# Fitting antibody loops to a strand-rich face of a T9SS sorting domain

A surface built largely from β-strands poses a mixed chemical problem. Its nonpolar side chains need covering, its charged side chains need partners or water, and any exposed backbone offers hydrogen bonds only at particular angles. The site studied here, on a T9SS type A sorting domain-containing protein from Lewinellaceae, combined strands with adjoining loops, and the binder was an antibody Fv.

Target sequence: MNVFPNPSDGRLNLVFPEGFEGGYLVRDLQGREIHKSGIISGSGPFEADLQELRSGVYFIQAVDEVTGKAYSAKFLIK

Starting antibody: VH: EVQLLESGGGLVQPGGSLRLSCAASGFTFSDYEMSWVRQAPGKGLEWVSAIDGSGGYAYYADSVKGRFTISRDNSKNTLYLQMNSLRAEDTAVYYCVKEPEYFLDSDDYGIESWGRGTTVTVSS VL: QSVLTQPPSVSEAPGQRVTIACSGSSSNSNIPMVSWYQQLPGKAPTLLIYYDDKRPSGVSDRFSGSKSGTSASLAISGLQSEDEADYYCAALPEDSLLRVFGGGTKVTVL

Computed backbone of the complex, before any changes:
Amino acid sequence: MNVFPNPSDGRLNLVFPEGFEGGYLVRDLQGREIHKSGIISGSGPFEADLQELRSGVYFIQAVDEVTGKAYSAKFLIK
Amino acid sequence: EVQLLESGGGLVQPGGSLRLSCAASGFTFSDYEMSWVRQAPGKGLEWVSAIDGSGGYAYYADSVKGRFTISRDNSKNTLYLQMNSLRAEDTAVYYCVKEPEYFLDSDDYGIESWGRGTTVTVSS
Amino acid sequence: QSVLTQPPSVSEAPGQRVTIACSGSSSNSNIPMVSWYQQLPGKAPTLLIYYDDKRPSGVSDRFSGSKSGTSASLAISGLQSEDEADYYCAALPEDSLLRVFGGGTKVTVL
């Protein structure tokens, strides 16, 4: 899973080179879920609009519902 | 079992260059962020640099920005640190670190792993 | 910038409990994603605690982590001579993708 731009203004792109089927979660530094996607399918790019979030470090987590493969990345919102 | 094997340390003069390598095995290398940590003799630990799994994004401590370049070759399962314009304060043991995967399900937390280190000495 | 403060040393008798504090230098900053490391003399650091309070497989339950707001703590119960080491905390600053270490704490068993 590739996440860009990083740092971001809150608009992110997610790309899964091997494909993906499922949803993703965005968590703050305390592990609190602050955003949850709907179901996405394919390789992307999938756009995430997180412009409501404060500047800071966040985590995006995705688990493929078909393969069970888990993805995690950290990113910075300016 | 995760194994991280650093190499390329040695003695170098101030202003010189070295390239550190870390051979990785026991995990899917391209799935994990990797980092370098250093420890100067008799001193504490310092995060030097990190790079994401794809190699698209790199991060640096202010003390090394513009002088050090982290990179990876995912086809060779190898992490690199190119160190240029070396200074006496860069003298340290350099550790290769596999970063954790954050916030995975219940019992599948990505656990970080450390190599044994390679020694860099910058001296006249 | 973010600095993690640890006491330079602590000491206690065998069998006792020690605690090592780790606190942020920034006012009102949380200390997120705290990890703790043991470094035996002449050895590489090893992970003791991650995500504030989780222990890796193979780490004794004598080691425990906790966090309260701007401060984190490592506790060592049943202190043994093999626990003599340097201990470091680390955390991810709110404004950086690169983690930072505390200054380290030397534990001495009396």

All structures and outcomes below were computed, and none was tested experimentally. Residues are numbered sequentially along each chain, not by an antibody convention.

In the starting model, heavy-chain CDR-H3 lay across target Phe59 and Ser72, while light-chain CDR-L3 met target Leu29, Val57 and Lys74. Heavy-chain Asp31 and Glu33 formed salt bridges with target Lys69 and Lys74, respectively. Each candidate was made from, and compared with, the current lead, initially this antibody.

## Light-chain Leu97 to Ile

Light-chain Leu97 rested against target Val57, Lys74, Phe75 and Leu76, with a backbone hydrogen bond to Lys74. Replacing it with Ile was predicted to be deleterious, and the mutation was dropped. Ile kept everything but the Val57 contact, and heavy-chain Ser54 gained a hydrogen bond to target Asn2. Branching closer to the backbone may have suited this surface less well.

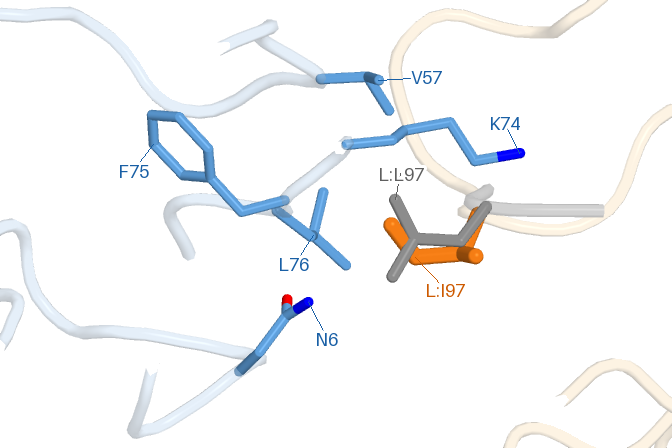
Light-chain Leu97 to Ile near target Val57, Lys74, Phe75 and Leu76, with the old side chain gray, the new one orange and target residues blue. Only one of the repeated predictions is pictured each time, with dashes for its possible hydrogen bonds; the text goes by what most predictions agree on, which may be fewer bonds.

## Heavy-chain Phe103 to His

Heavy-chain Phe103, in CDR-H3, touched target Arg27, Gly31 and Phe59, and its backbone hydrogen-bonded to Gln61. His was predicted to be neutral and was not adopted. It moved to target Ala70, Tyr71 and Ser72, while heavy-chain Leu104 reached Arg27 and light-chain Ile31 reached Gly31 and Phe59. These neighbors probably compensated by covering the vacated patch.

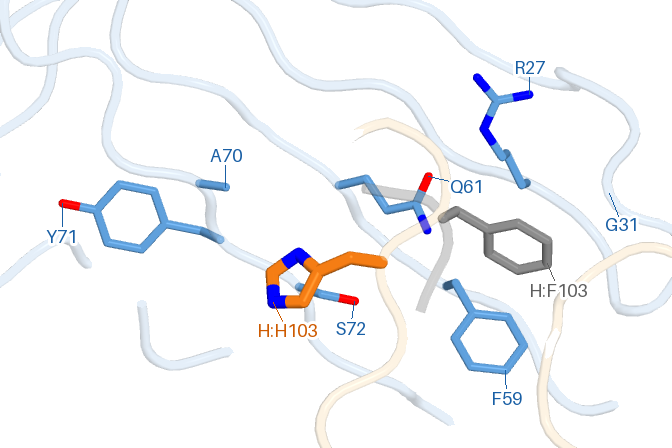
Heavy-chain Phe103 to His, with target Arg27, Gly31, Phe59, Gln61 and Ala70 to Ser72.

## Light-chain Leu92 to Gln

Light-chain Leu92, in CDR-L3, contacted target Leu29, Phe59 and Lys74. With Gln there, the candidate was expected to be a stronger binder and became the current lead. Gln lay against target Leu29 and Val57 and hydrogen-bonded to Lys74. Heavy-chain Ser54 and Tyr57 also gained hydrogen bonds, to target Asn2 and the Asn6 backbone. A nonpolar stem ending in an amide plausibly suited a spot where hydrophobic residues bordered a lysine.

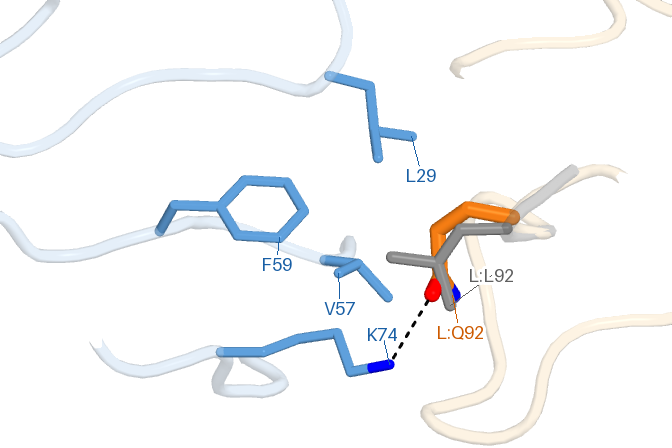
Light-chain Leu92 to Gln, with target Leu29, Val57, Phe59 and Lys74.

## Light-chain Met33 to Glu

Light-chain Met33, in CDR-L1, leaned on target Phe59. Glu was predicted to be harmful, so Met stayed. The new residue made no lasting target contact, and heavy-chain Tyr102 lost its packing against target Ser72. A carboxylate is costly to strip of water and was probably a poor cover for an aromatic ring.

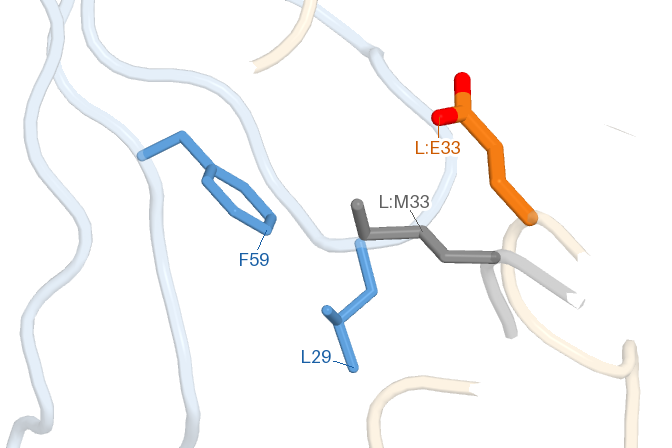
Light-chain Met33 to Glu, with target Leu29 and Phe59.

## Heavy-chain Tyr59 to Asp

Heavy-chain Tyr59, in CDR-H2, only grazed target Lys74. The change to Asp was predicted to be harmless but offered no gain, leaving the current lead in place. Asp formed no steady contact, so a nearby lysine did not guarantee a salt bridge. The hydrogen bonds to target Asn2 and Asn6 also vanished, suggesting that they mattered little.

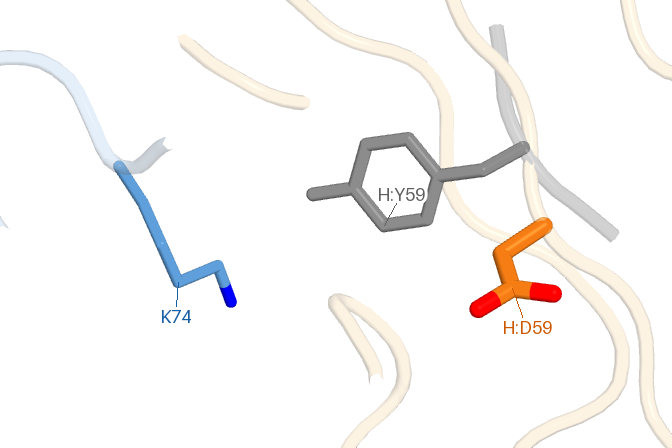
Heavy-chain Tyr59 to Asp, with target Lys74.

## Heavy-chain Ser54 to Leu and Tyr59 to Trp

Heavy-chain Ser54 hydrogen-bonded to target Asn2, and heavy-chain Tyr59 skimmed target Lys74. Substituting Leu and Trp, respectively, was predicted to be neutral, and neither was kept. Leu met target Asn2 and Pro17, Trp brushed Asn6 and Pro7, and heavy-chain Tyr57 shifted toward target Phe4 and Pro5. This edge of the interface seemed to accept several arrangements.

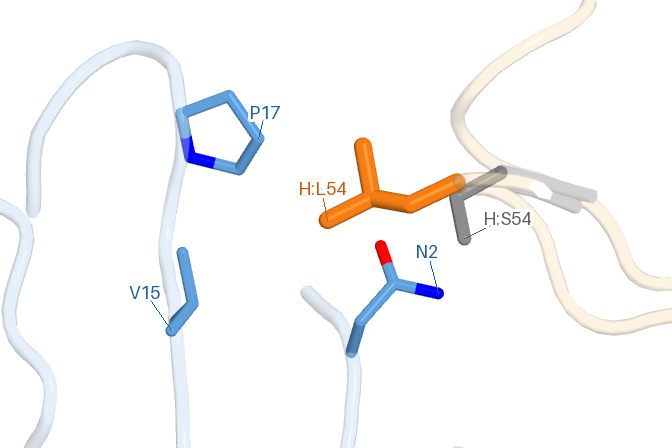
Heavy-chain Ser54 to Leu, with target Asn2, Val15 and Pro17.

## Light-chain Gln92 to Tyr and Ser96 to Leu

Light-chain Gln92 linked target Leu29, Val57 and Lys74, while light-chain Ser96 lightly touched target Val57 and Leu76. The candidate with Tyr92 and Leu96 was expected to be a much weaker binder and was discarded. Tyr still hydrogen-bonded to target Lys74 but left Val57, Leu made only glancing contact, and light-chain Glu94 lost target Leu29. The added bulk may have strained CDR-L3, though neither mutation could be singled out.

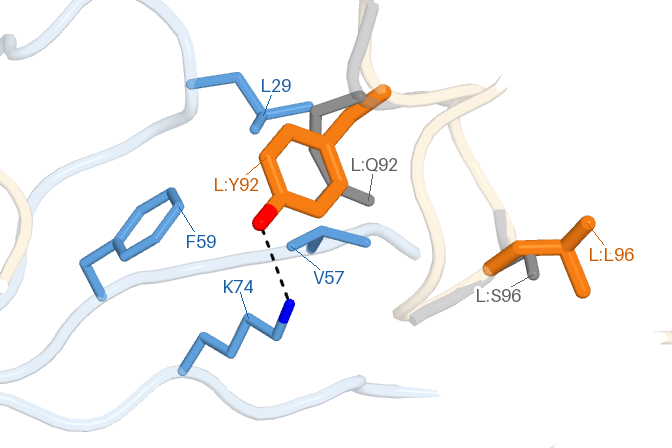
Light-chain Gln92 to Tyr and Ser96 to Leu, with target Leu29, Val57, Phe59 and Lys74.

## Heavy-chain Asp31 to Pro and light-chain Leu97 to Ile

Heavy-chain Asp31, in CDR-H1, paired with target Lys69, and light-chain Leu97 lay along target Lys74 to Leu76. Introducing Pro31 and Ile97 together was predicted to be deleterious, and both were set aside. Pro made no stable contact, and heavy-chain Glu33 lost its salt bridge to target Lys74. Ile kept Leu's contacts, but its earlier result alone meant that Pro need not have been responsible.

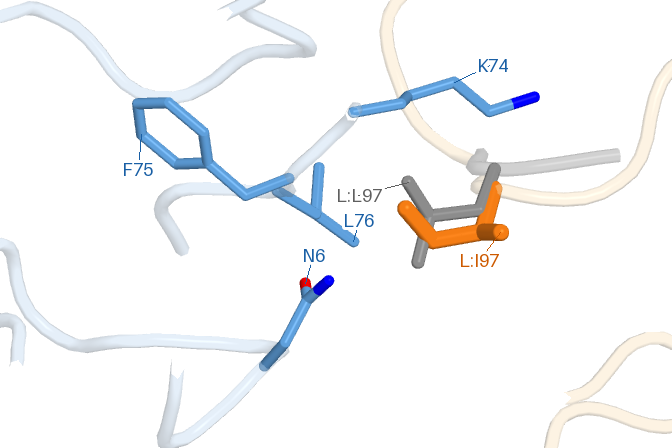
Light-chain Leu97 to Ile, with target Asn6, Lys74, Phe75 and Leu76.

## Heavy-chain Tyr102 to Phe and light-chain Glu94 to Met

Heavy-chain Tyr102 spanned target Phe59 and Ser72 to Lys74, with a backbone hydrogen bond to Ser72. Light-chain Glu94 touched target Leu29 and bonded backbone to backbone with Val57. Changing them to Phe and Met was predicted to be harmful, so neither advanced. Met preserved Glu's contacts, whereas Phe retained only target Phe59. The tyrosine hydroxyl may have helped seat CDR-H3, although the pairing left the cause uncertain.

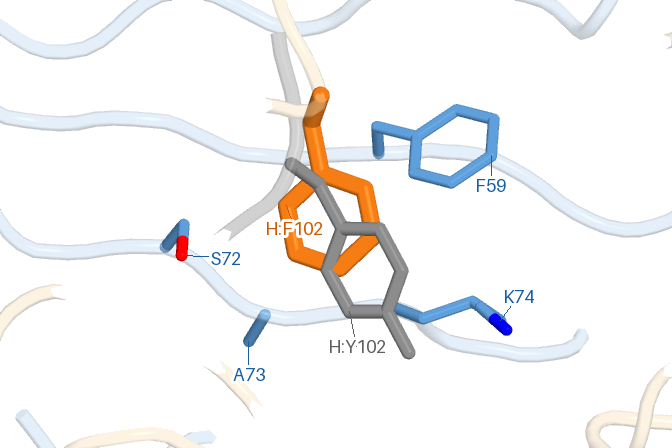
Heavy-chain Tyr102 to Phe, with target Phe59, Ser72, Ala73 and Lys74.

## Heavy-chain Ser54 to Lys and light-chain Glu94 to Asp

Heavy-chain Ser54 bonded to target Asn2, and light-chain Glu94 engaged target Leu29 and Val57. For Lys54 with Asp94, the predicted effect was neutral, and the current lead stood. Lys rested against target Asn2. Asp lost Leu29 but kept the backbone bond to Val57, which needs no particular side chain. Target Lys74 exchanged its salt bridge with heavy-chain Glu33 for a hydrogen bond with heavy-chain Tyr102, perhaps an even trade.

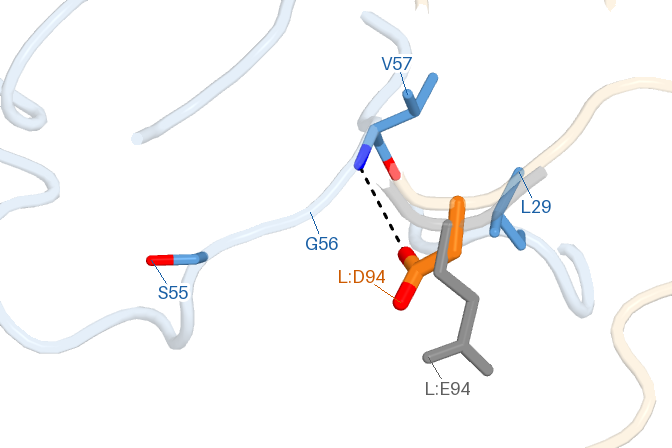
Light-chain Glu94 to Asp, with target Leu29, Ser55, Gly56 and Val57.

## Heavy-chain Phe103 to Val and light-chain Gln92 to Ser

Heavy-chain Phe103 covered target Arg27, Gly31 and Phe59, and light-chain Gln92 met target Leu29, Val57 and Lys74. Shortening them to Val and Ser was predicted to be highly deleterious, and the candidate was abandoned. Val moved to target Ala70 and Ser72, while Ser scarcely reached Leu29 and lost the Lys74 bond. His103 had moved similarly without penalty, so the difference may have lain in Ser92 or in the lack of compensating neighbors.

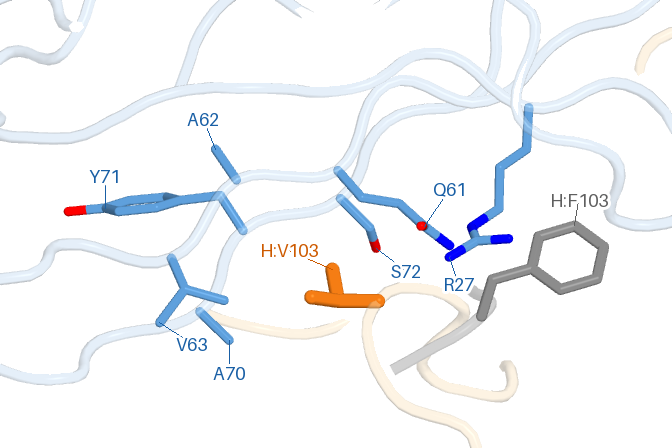
Heavy-chain Phe103 to Val, with target Arg27, Gln61 to Val63 and Ala70 to Ser72.

## Light-chain Ser96 to Ala

Light-chain Ser96 sat at the fringe of target Val57 and Leu76. Ala was predicted to be harmless, though without an advantage it was not retained. The same faint contacts persisted, suggesting that the hydroxyl contributed little.

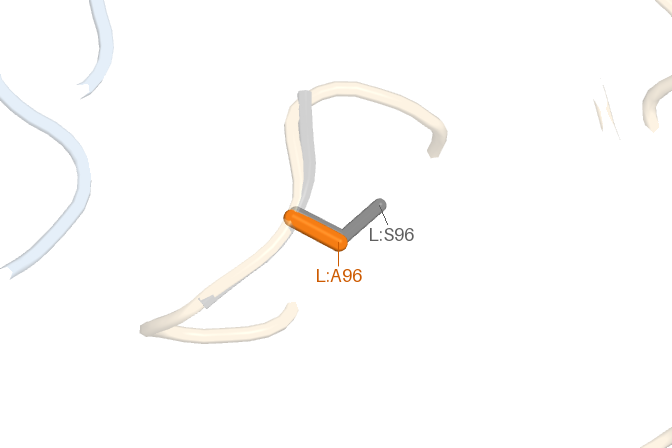
Light-chain Ser96 to Ala, with no target residue close enough to be drawn.

## Heavy-chain Glu101 to Gln and Phe103 to Trp

Heavy-chain Glu101 hardly reached target Ala70 and Ser72, while heavy-chain Phe103 lay over target Arg27, Gly31 and Phe59. Gln101 with Trp103 was predicted to be beneficial, and this candidate became the current lead. Gln contacted target Tyr71 and hydrogen-bonded to both the side chain and backbone of Ser72. Trp kept Phe's contacts and added target Gln30. Light-chain Met33 also reached target Leu29, and light-chain Glu94 formed a salt bridge with target Arg54. A broader ring, removal of a poorly paired charge, or both could have helped.

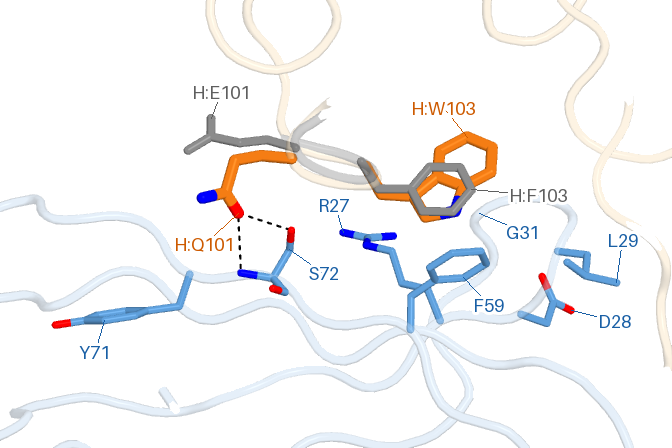
Heavy-chain Phe103 to Trp and Glu101 to Gln, with target Arg27 to Leu29, Gly31, Phe59, Tyr71 and Ser72.

## Heavy-chain Leu104 to Arg and light-chain Arg99 to Pro

Heavy-chain Leu104 now rested on target Gln61, and light-chain Arg99 grazed target Lys74. Arg104 with Pro99 was expected to give a weaker binder and was passed over. Arg only brushed target Gln61, Val63 and Ala70, Pro remained marginal, and heavy-chain Tyr109 lost target Ala70. A positive charge may have suited this largely uncharged patch poorly, or proline may have distorted CDR-L3.

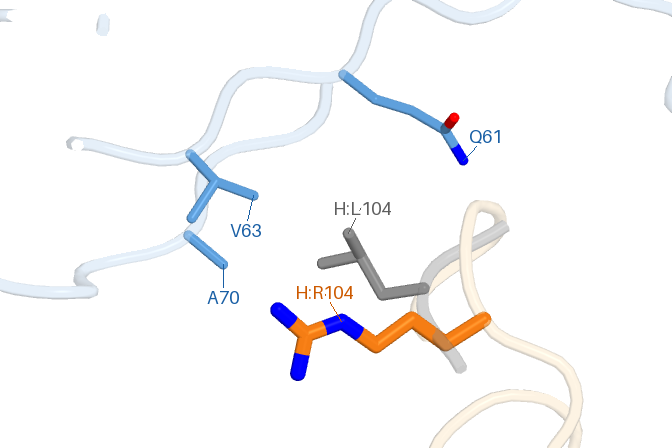
Heavy-chain Leu104 to Arg, with target Gln61, Val63 and Ala70.

## Heavy-chain Tyr102 to Ala and Leu104 to Lys

Heavy-chain Tyr102 contacted target Phe59, Ser72 and Lys74, and heavy-chain Leu104 contacted target Gln61. The combination of Ala102 and Lys104 was predicted to be harmful and went no further. Ala kept only target Phe59, Lys made loose contacts, and heavy-chain Gln101 lost its bonds to target Ser72. Together the mutations probably loosened CDR-H3 from the strands.

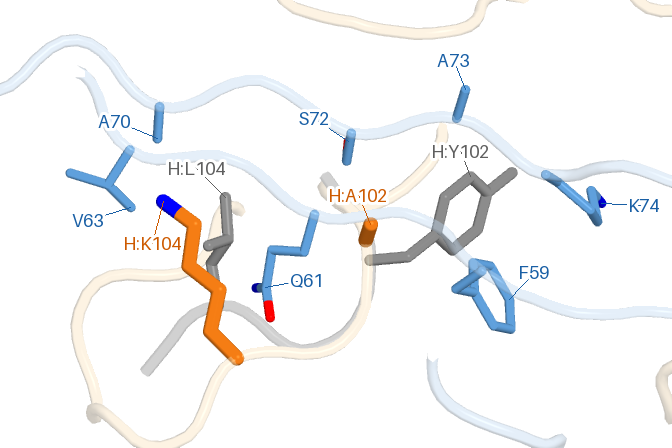
Heavy-chain Tyr102 to Ala and Leu104 to Lys, with target Phe59, Gln61, Val63, Ala70 and Ser72 to Lys74.

## Heavy-chain Tyr102 to Arg and light-chain Pro93 to Thr

Heavy-chain Tyr102 bridged target Phe59, Ser72 and Lys74, whereas light-chain Pro93 skirted target Leu29 and Val57. With Arg102 and Thr93, a far weaker binder was expected, and the current lead was kept. Both new residues made only slight contact, heavy-chain Gln101 lost its bonds to target Ser72, and heavy-chain Trp103 lost target Gln30. Arg may have been repelled by target Lys74, and removing proline may have made CDR-L3 more flexible.

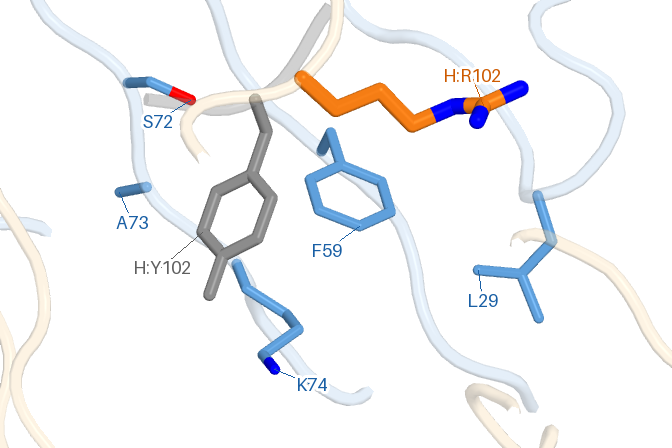
Heavy-chain Tyr102 to Arg, with target Leu29, Phe59 and Ser72 to Lys74.

## Heavy-chain Asp31 to Asn and Gln101 to Leu

Heavy-chain Asp31 formed a salt bridge with target Lys69, and heavy-chain Gln101 touched target Tyr71 and hydrogen-bonded to Ser72. Asn31 with Leu101 was predicted to be helpful, and both were carried forward. Those polar links gave way to a hydrogen bond from Asn to the target Ala70 backbone and nonpolar contact between Leu and Ala70. The old interactions may have barely repaid the cost of displacing water, although the contacts alone did not explain the gain or assign it to either mutation.

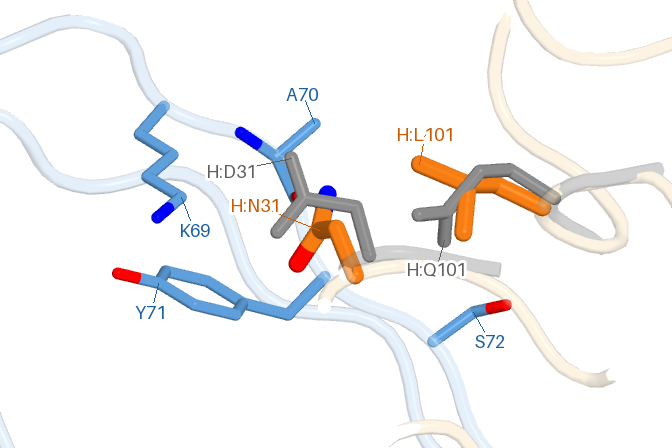
Heavy-chain Gln101 to Leu and Asp31 to Asn, with target Lys69, Ala70, Tyr71 and Ser72.

## The resulting antibody

The best design carried light-chain Leu92 to Gln and heavy-chain Asp31 to Asn, Glu101 to Leu and Phe103 to Trp. It was expected to be a much stronger binder than the starting antibody, and its interface was modelled with confidence.

Final antibody: VH: EVQLLESGGGLVQPGGSLRLSCAASGFTFSNYEMSWVRQAPGKGLEWVSAIDGSGGYAYYADSVKGRFTISRDNSKNTLYLQMNSLRAEDTAVYYCVKEPLYWLDSDDYGIESWGRGTTVTVSS VL: QSVLTQPPSVSEAPGQRVTIACSGSSSNSNIPMVSWYQQLPGKAPTLLIYYDDKRPSGVSDRFSGSKSGTSASLAISGLQSEDEADYYCAAQPEDSLLRVFGGGTKVTVL

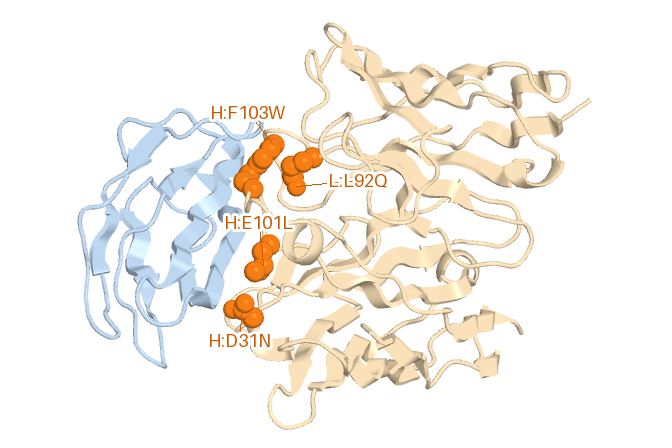
The final complex, with the target pale blue, the antibody pale orange and side chains that differ from the start as orange spheres.

## What this target asks of a binder

The predictions favored nonpolar cover for target Phe59 and Leu29, with polar groups placed toward Lys74. The clearest single gain came from Gln at light-chain 92, while single mutations supported keeping light-chain Met33 over Glu and Leu97 over Ile. Backbone hydrogen bonds to target Val57, Gln61, Ser72 and Lys74 completed this core.

Evidence from paired mutations favored Tyr at heavy-chain 102, a large aromatic at 103 facing target Arg27 to Gly31, and Leu at 104. Near target Ala70, uncharged heavy-chain Leu101 and Asn31 were preferred to the original acids. Heavy-chain 54 and 59 appeared tolerant, and light-chain 96 accepted either Ser or Ala.

The predictions argued against a negative charge beside target Phe59 and, less directly, against positive charges at heavy-chain 102 or 104 and much bulkier or shorter residues at light-chain 92. They gave no reason to preserve every salt bridge or hydrogen bond, provided that the central patch stayed well covered.